Our target is a DsrE/DsrF-like family protein.

Target sequence: MKLGIILETKELEKAWNAFRFANTSLKRQHEVKVFLMGEAVECEEIRDPKFNVHEEMQKFINLNGVLYACGTCLKSRKLEDQTSCPISTMNDCVDLVEWADKMVTF

Starting nanobody sequence: EVQLVESGGGLVQPGGSLTLSCAASGFTVSSRQMAWYRQAPGKKRELVAFITRRGYIDYMDSVKGRFTISRDNAKNSVYLQMNSLRAEDTAVYYCAAFDQRKLLRSWGQGTLVTVSS

In silico complex, binder last:
Amino acid sequence: MKLGIILETKELEKAWNAFRFANTSLKRQHEVKVFLMGEAVECEEIRDPKFNVHEEMQKFINLNGVLYACGTCLKSRKLEDQTSCPISTMNDCVDLVEWADKMVTF
Amino acid sequence: EVQLVESGGGLVQPGGSLTLSCAASGFTVSSRQMAWYRQAPGKKRELVAFITRRGYIDYMDSVKGRFTISRDNAKNSVYLQMNSLRAEDTAVYYCAAFDQRKLLRSWGQGTLVTVSS
């Protein structure tokens, strides 16, 4: 199955669970793409001891997950200089929706 | 091993032009998002321009209309054409490649651009 995920929040437990869900889906042999928008573009920097979103994101990439980060959202937060995520546009987000069999938002 | 080697920096007068080159090895430049960053003395490194795998291009506001990023797949290289240079463009310029599989950027060693009278 082709699973598309839009993550809009940097709330620690929600973002952490979104990537845990994505990682479990990859381990079950699904294809997974995650698009970060809004404040979620800040998630790369989260290293909370209990809800370590950065660590779950690293697992996602290592399991061959595909990650996108909204360029406009990064620019408005002055994070374009710091992000390691490939910078993406809303056209990539529409392409993601068209690619997916199922879409989930967090 | 991924390597990026910048060249083309130097001393130039205000209003002048330079072309920076970034030769890549260990991957094809069309397979990754490529970018130019710069770091002026005492400042943080900042994004100047990028080109995505699909060819979408964008620039920081202060260089828009003056700088042009391009990619030559045959030479496995990325370029930054810099026109109408200003003193505030003085910086070390770095080529970077994004690695979608590792959440990290690969960097070159940088090339110095000095814009002064």
């Amino acid at each position: 199955m082709k699973l598309g995920i839009i993550l809009e929040t940097k709330e620690l437990e929600k973002a952490w669970n979104a990537f845990r869900f994505a990682n479990t889906s990859l381990k079950r042999q699904h294809e997974v793409k995650v698009f970060l928008m809004g404040e979620a573009v800040e998630c790369e920097e989260i290293r909370d001891p209990k809800f370590n979103v950065h660590e779950e994101m690293q697992k996602f990439i290592n399991l061959n997950g595909v990650l996108y980060a909204c360029g406009t959202c990064l620019k408005s937060r002055k994070l374009e200089d710091q992000t390691s995520c490939p910078i993406s546009t809303m056209n990539d987000c529409v392409d993601l929706v068209e690619w997916a069999d199922k879409m989930v938002t967090f | 091993e991924v390597q990026l080697v910048e060249s083309g920096g130097g001393l130039v007068q205000p209003g002048g032009s330079l072309t920076l080159s970034c030769a890549a090895s260990g991957f094809t430049v069309s397979s990754r998002q490529m970018a130019w960053y710069r770091q002026a003395p005492g400042k943080k490194r900042e994004l100047v321009a990028f080109i995505t795998r699909r060819g979408y291009i964008d620039y920081m506001d202060s260089v828009k209309g003056r700088f042009t990023i391009s990619r030559d797949n045959a030479k496995n290289s990325v370029y930054l054409q810099m026109n109408s240079l200003r003193a505030e463009d003085t910086a070390v310029y770095y080529c970077a490649a994004f690695d979608q599989r590792k959440l990290l950027r690969s960097w070159g060693q940088g090339t110095l651009v000095t814009v002064s009278s």

Every structure and binding outcome here is a computer prediction, not a measurement.

## Candidate 1: R101H

What R101H produces is essentially unaltered predicted binding. In the binder's CDR3 loop, arginine only grazes target I61, N62 and N64, and histidine stays just as peripheral, so there is probably little to gain or lose. The parent sequence, our best design so far, remains the starting one.

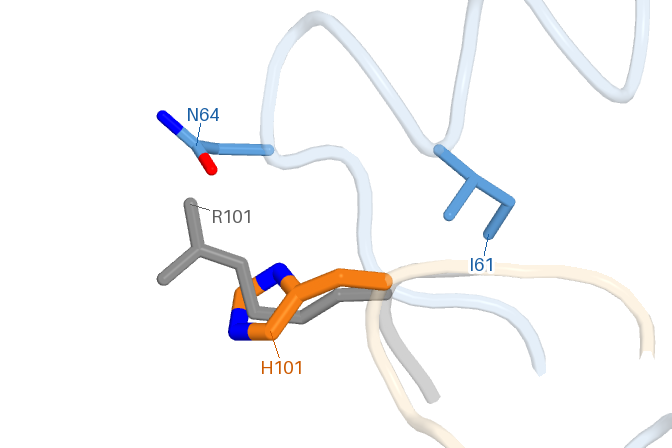
R101H beside target I61 and N64, with the old side chain gray, the new one orange and target residues blue. These views use one predicted model apiece and draw its polar contacts as dashes; the text counts only contacts that most of the models share.

## Candidate 2: L103P

The predicted effect of L103P on binding is detrimental. This CDR3 leucine rests against target M57, Q58 and I61 on a helix and C85 on a loop, while its backbone hydrogen-bonds to target S84. The variant has no reliable pose, but proline's shorter reach and constrained backbone plausibly spoil that fit.

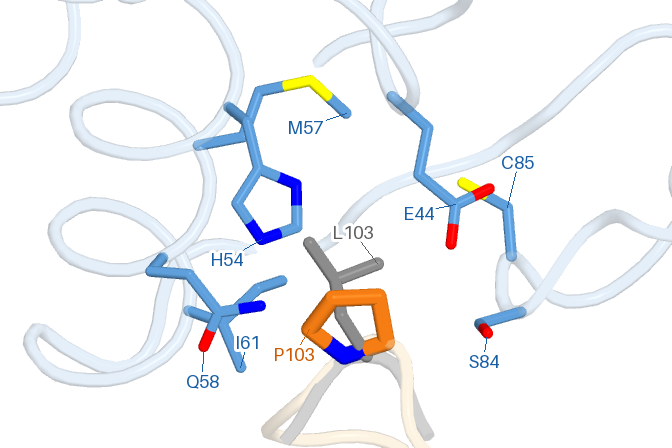
L103P laid onto the parent's pose, near target M57, Q58, I61, S84 and C85.

## Candidate 3: Q33S and L103P

Predicted binding by the Q33S, L103P variant trails that of the parent sequence. In CDR1, Q33 lies against target P86 and I87 and hydrogen-bonds to the latter's backbone. Serine may not reach, but the pose is uncertain and proline alone already hurts, so we cannot judge Q33S.

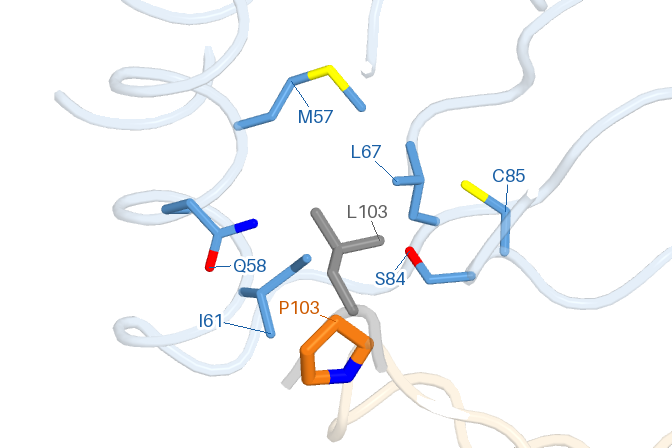
L103P among target M57, Q58, I61, L67, S84 and C85.

## Candidate 4: R101Y and L103R

With R101Y and L103R, the modelled interaction suffers. Tyrosine replaces a peripheral residue, while arginine brings a charge to leucine's largely nonpolar patch on the target. That mismatch seems the likelier cause, though we have no dependable pose and neither substitution is isolated.

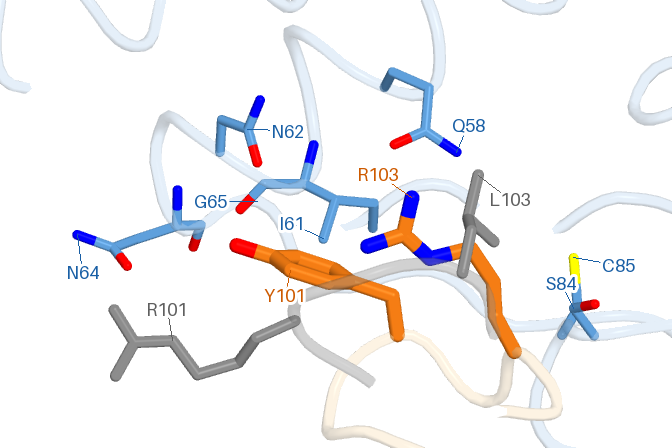
R101Y and L103R laid onto the parent's pose, near target Q58, I61, N62 and C85.

## Candidate 5: Y59E and Q100N

Checked in silico, Y59E with Q100N looks like a downgrade. Binder Y59, in CDR2, has no lasting target contact, whereas Q100, in CDR3, touches target P86 and hydrogen-bonds to the backbone of target L67. The variant cannot be placed reliably, and the cause stays open.

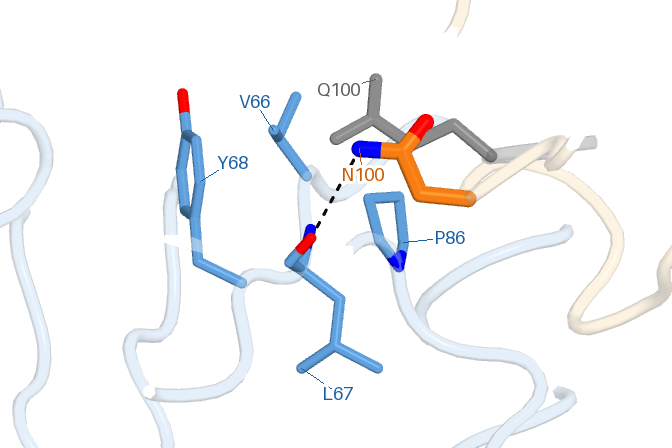
Q100N near target V66, L67, Y68 and P86.

## Candidate 6: T52S and R53I

Together, T52S and R53I produce tighter predicted binding, and both enter the parent sequence. In CDR2, position 52 trades a faint touch on target I87 for one on D92, and neither residue at 53 makes steady contact, which explains little.

Elsewhere, binder R45 gains a salt bridge to target D81 and binder Y37 a hydrogen bond to target E80, while binder L47 and R105 lose hydrogen bonds to that loop. The nanobody may be settling differently.

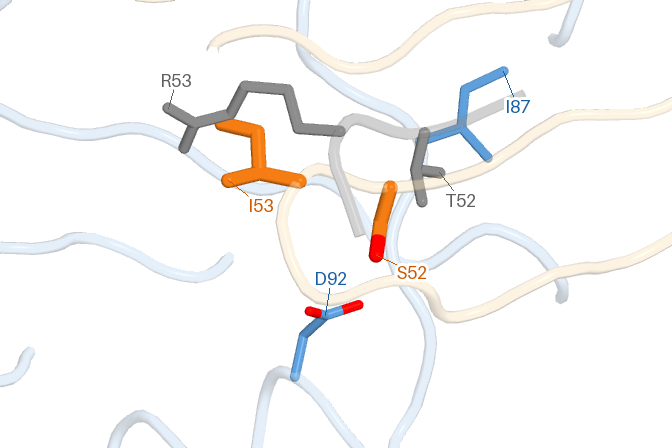
T52S and R53I with target I87 and D92.

## Candidate 7: R101I and R105K

The computed effect of R101I with R105K is strongly detrimental. Binder R101 is still peripheral, but R105, also in CDR3, forms a salt bridge with target D81 and hydrogen-bonds to the target backbone at D81 and T83. Lysine keeps the charge with fewer hydrogen-bonding options. Without a trustworthy pose, though, we cannot assign the loss to either substitution.

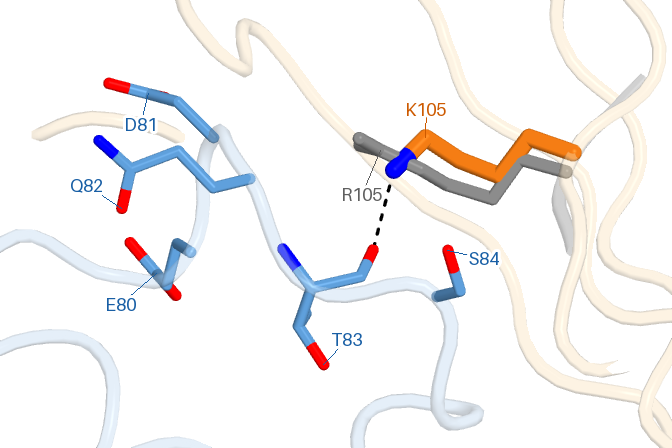
R105K beside the target loop from E80 to S84.

## Candidate 8: Q100N and L104E

Predicted binding by the Q100N, L104E variant surpasses that of the parent sequence, so we carry both forward. The shorter asparagine leaves target P86 and just brushes I61, while glutamate, like leucine before it, skims target S84.

The backbone of binder L103 gains a hydrogen bond to target Q58, and the loop contacts exchanged in candidate 6 switch back. Perhaps CDR3 sits better with a polar residue at 104, but the credit belongs to the pair.

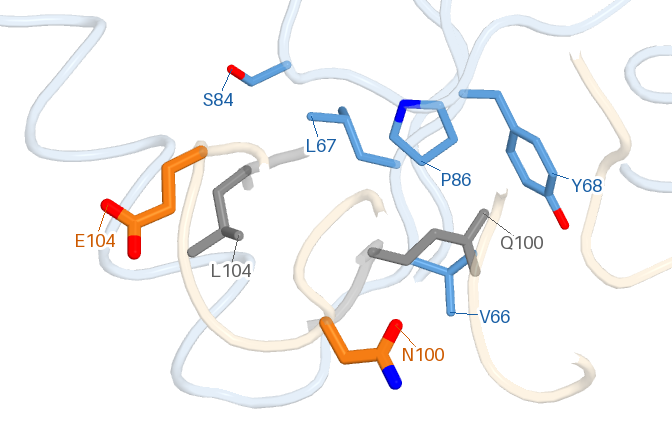
Q100N and L104E near target L67, Y68, S84 and P86.

## Candidate 9: F98L

With F98L, the predicted interaction suffers badly. This CDR3 phenylalanine lies against target S84, C85 and P86. No convincing pose emerges with leucine, which suggests that hydrophobicity alone cannot replace a broad, flat ring against this loop.

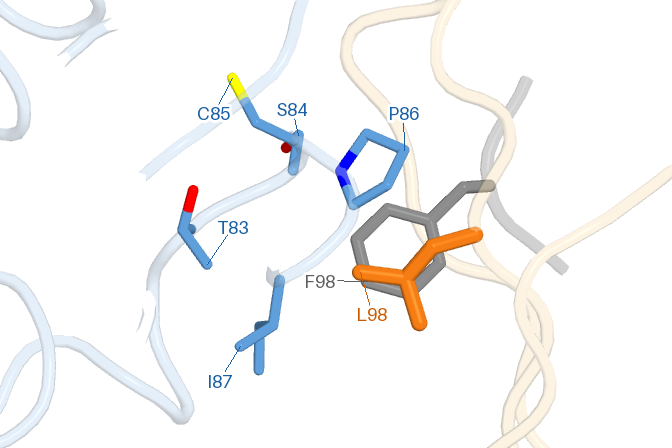
F98L beside the target loop from T83 to I87.

## Candidate 10: L103T and E104Y

In silico, L103T with E104Y looks like a major downgrade. Binder L103 covers target M57, Q58 and I61, while E104 hardly reaches the target. The new contacts are uncertain, but a shorter, more polar threonine would plausibly cover that helix poorly, and the tyrosine may add to the cost.

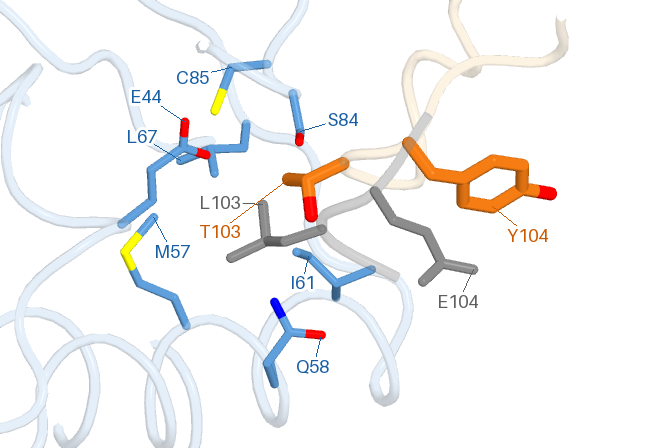
L103T and E104Y near target M57, Q58, I61 and S84.

## Candidate 11: F50Y and R105K

What F50Y and R105K produce is much the same predicted binding, so neither is kept. Either ring at CDR2 position 50 rests on target I87. Lysine retains the hydrogen bond to the backbone of target T83 but gives up arginine's other contacts.

Those contacts may be dispensable, unless tyrosine compensates. That shifts some suspicion for candidate 7 toward R101I, although the parent sequence has since changed.

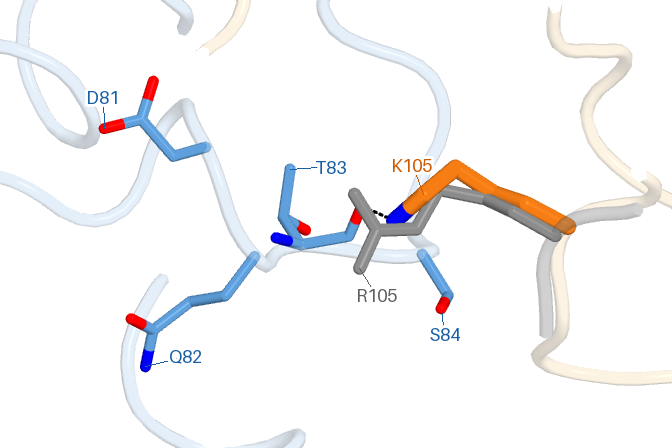
R105K with target D81, Q82, T83 and S84.

## Candidate 12: F98Y

The effect of F98Y on predicted binding is severely detrimental. Tyrosine keeps the contacts with target S84, C85 and P86 and even adds I87, but binder L103 comes away from target Q58 and I61. Accommodating the hydroxyl may pull CDR3 off the helix, so always look at a substitution's neighbors too.

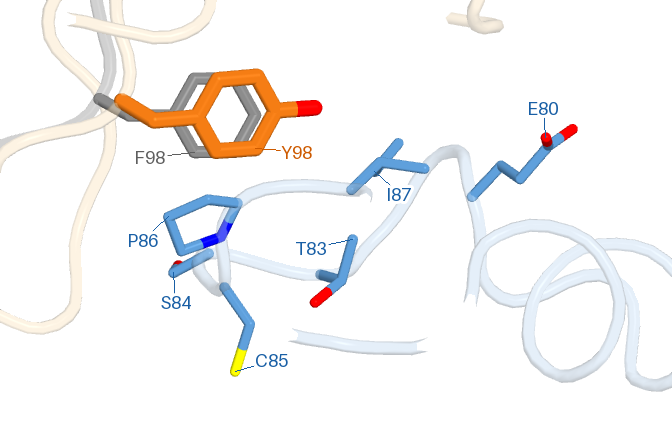
F98Y near target S84, C85, P86 and I87.

## Candidate 13: S52T

Modelled binding by the S52T variant resembles that of the parent sequence, and serine stays. In this parent, serine has no steady contact, and the restored threonine only brushes target I87 and D92. This hints that R53I mattered more in candidate 6, though the background differs.

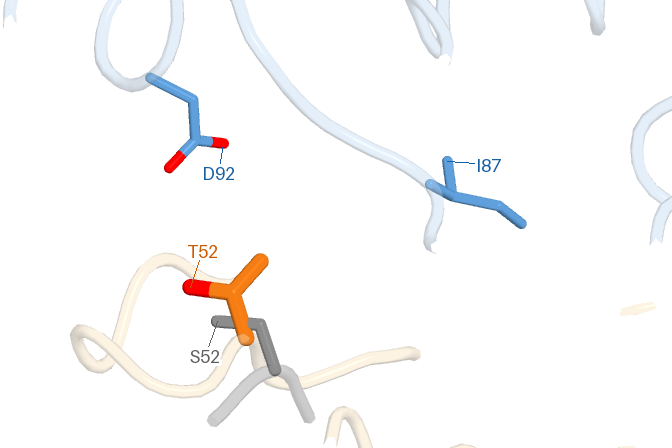
S52T beside target I87 and D92.

## Candidate 14: L103F and E104L

With L103F and E104L, the computed interaction suffers greatly. Phenylalanine keeps target M57 and I61 and reaches H54, L67, S84 and C85, but loses Q58, hydrogen bond included. Leucine at 104 still only skims target S84, and contacts shift around target E80 to Q82.

Touching more residues need not mean fitting better. The ring may be too bulky, the glutamate may be missed, or both.

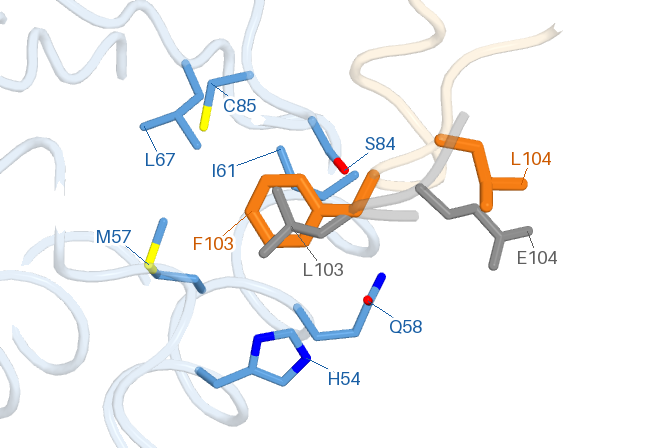
L103F and E104L among target H54, M57, Q58, I61, L67, S84 and C85.

## Candidate 15: N100Y and E104D

Checked computationally, N100Y with E104D looks like a steep downgrade. The original residues make only glancing contact, with target I61 and S84 respectively, and the variant has no reliable pose. The contacts do not explain this loss, though a change in CDR3's shape might.

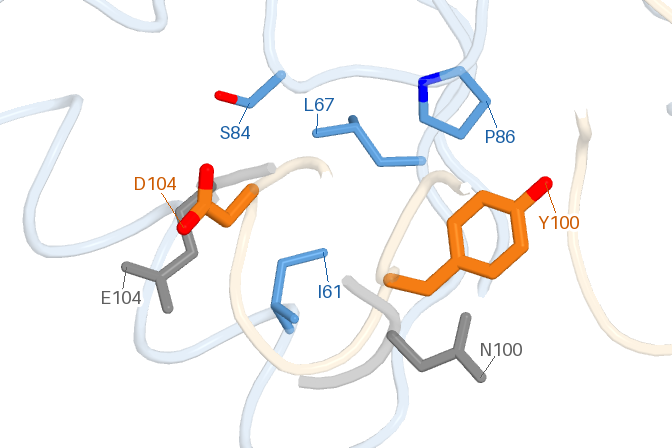
N100Y and E104D near target I61, L67, S84 and P86.

## Candidate 16: R54G

What R54G produces is far tighter predicted binding, and it joins the parent sequence. This CDR2 position gives up a salt bridge with target D95 and gains a backbone hydrogen bond to target D92. Binder F50 now also meets target S88 and T89, and binder L47 reaches target I87, while binder R105 releases the target backbone at D81 and Q82.

Glycine's small size and flexibility probably let CDR2 settle closer, which can be worth more than a surface salt bridge.

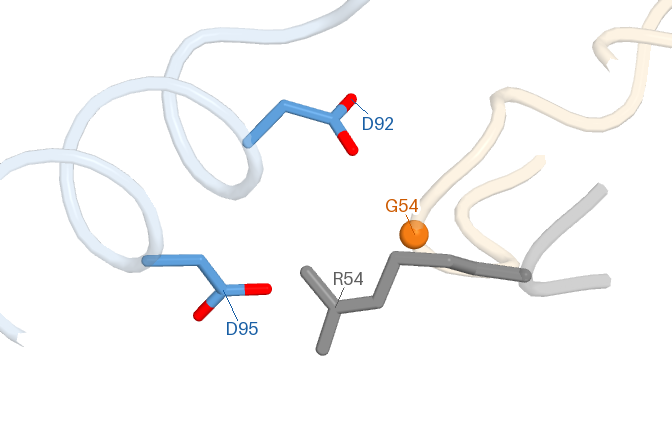
R54G with target D92 and D95.

## Candidate 17: Y59M

The predicted effect of Y59M is neutral, so tyrosine stays. Neither side chain holds a contact with the target, which probably explains the indifference.

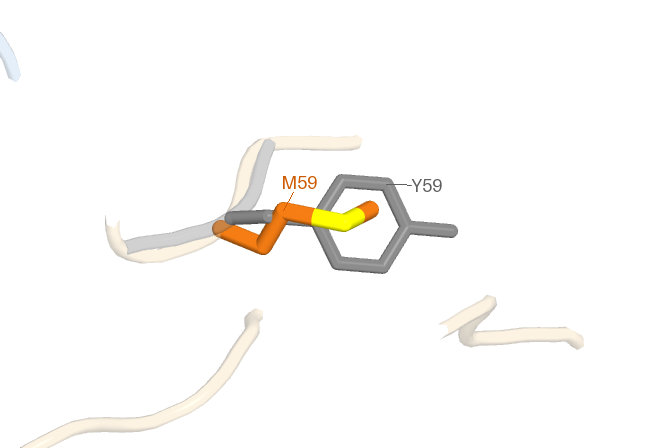
Y59M, with no target residue close enough to draw.

## What this target wants

Our best design carries T52S, R53I, R54G, Q100N and L104E, and is predicted to bind far better than the start, with a confidently modelled interface.

Final sequence: EVQLVESGGGLVQPGGSLTLSCAASGFTVSSRQMAWYRQAPGKKRELVAFISIGGYIDYMDSVKGRFTISRDNAKNSVYLQMNSLRAEDTAVYYCAAFDNRKLERSWGQGTLVTVSS

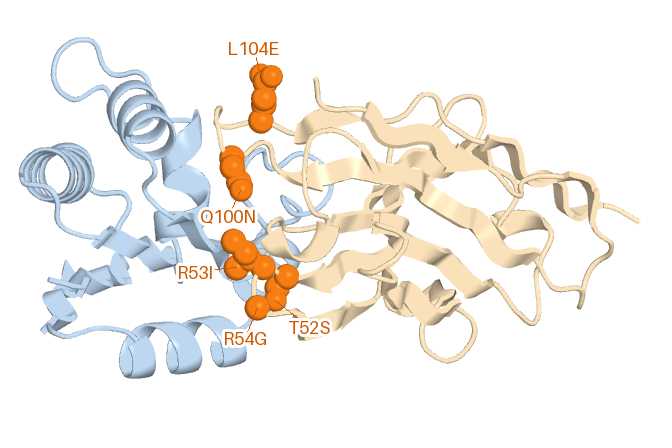
The final complex, with the target pale blue, the binder pale orange and side chains that differ from the start as orange spheres.

The predictions favor a binder that follows the target loop from E80 to T89 and engages the helices beside it. In CDR3, they favor phenylalanine at 98 against target S84 to P86, and leucine at 103 against target M57 and Q58. Position 105 hydrogen-bonds to the loop's backbone, with arginine or, alongside F50Y, lysine. Asparagine at 100 and glutamate at 104 are favored as a pair despite little direct contact.

In CDR2, they favor an aromatic ring at 50 over target I87 and glycine at 54 beside target D92. In the final model, binder S52 also hydrogen-bonds to that aspartate, binder I53 rests on target Y68, and binder Y56 hydrogen-bonds to target D95. Binder Q33, Y37 and L47 line the loop, and binder D61 pairs with target K75, though none of these four is tested alone.

The predictions argue against shrinking F98 or adding a hydroxyl to it. Every candidate that replaces L103, whether with a rigid, charged, polar or bulkier residue, also fares worse, although only proline is tested alone. At these two positions, a close fit appears to matter more than extra contacts.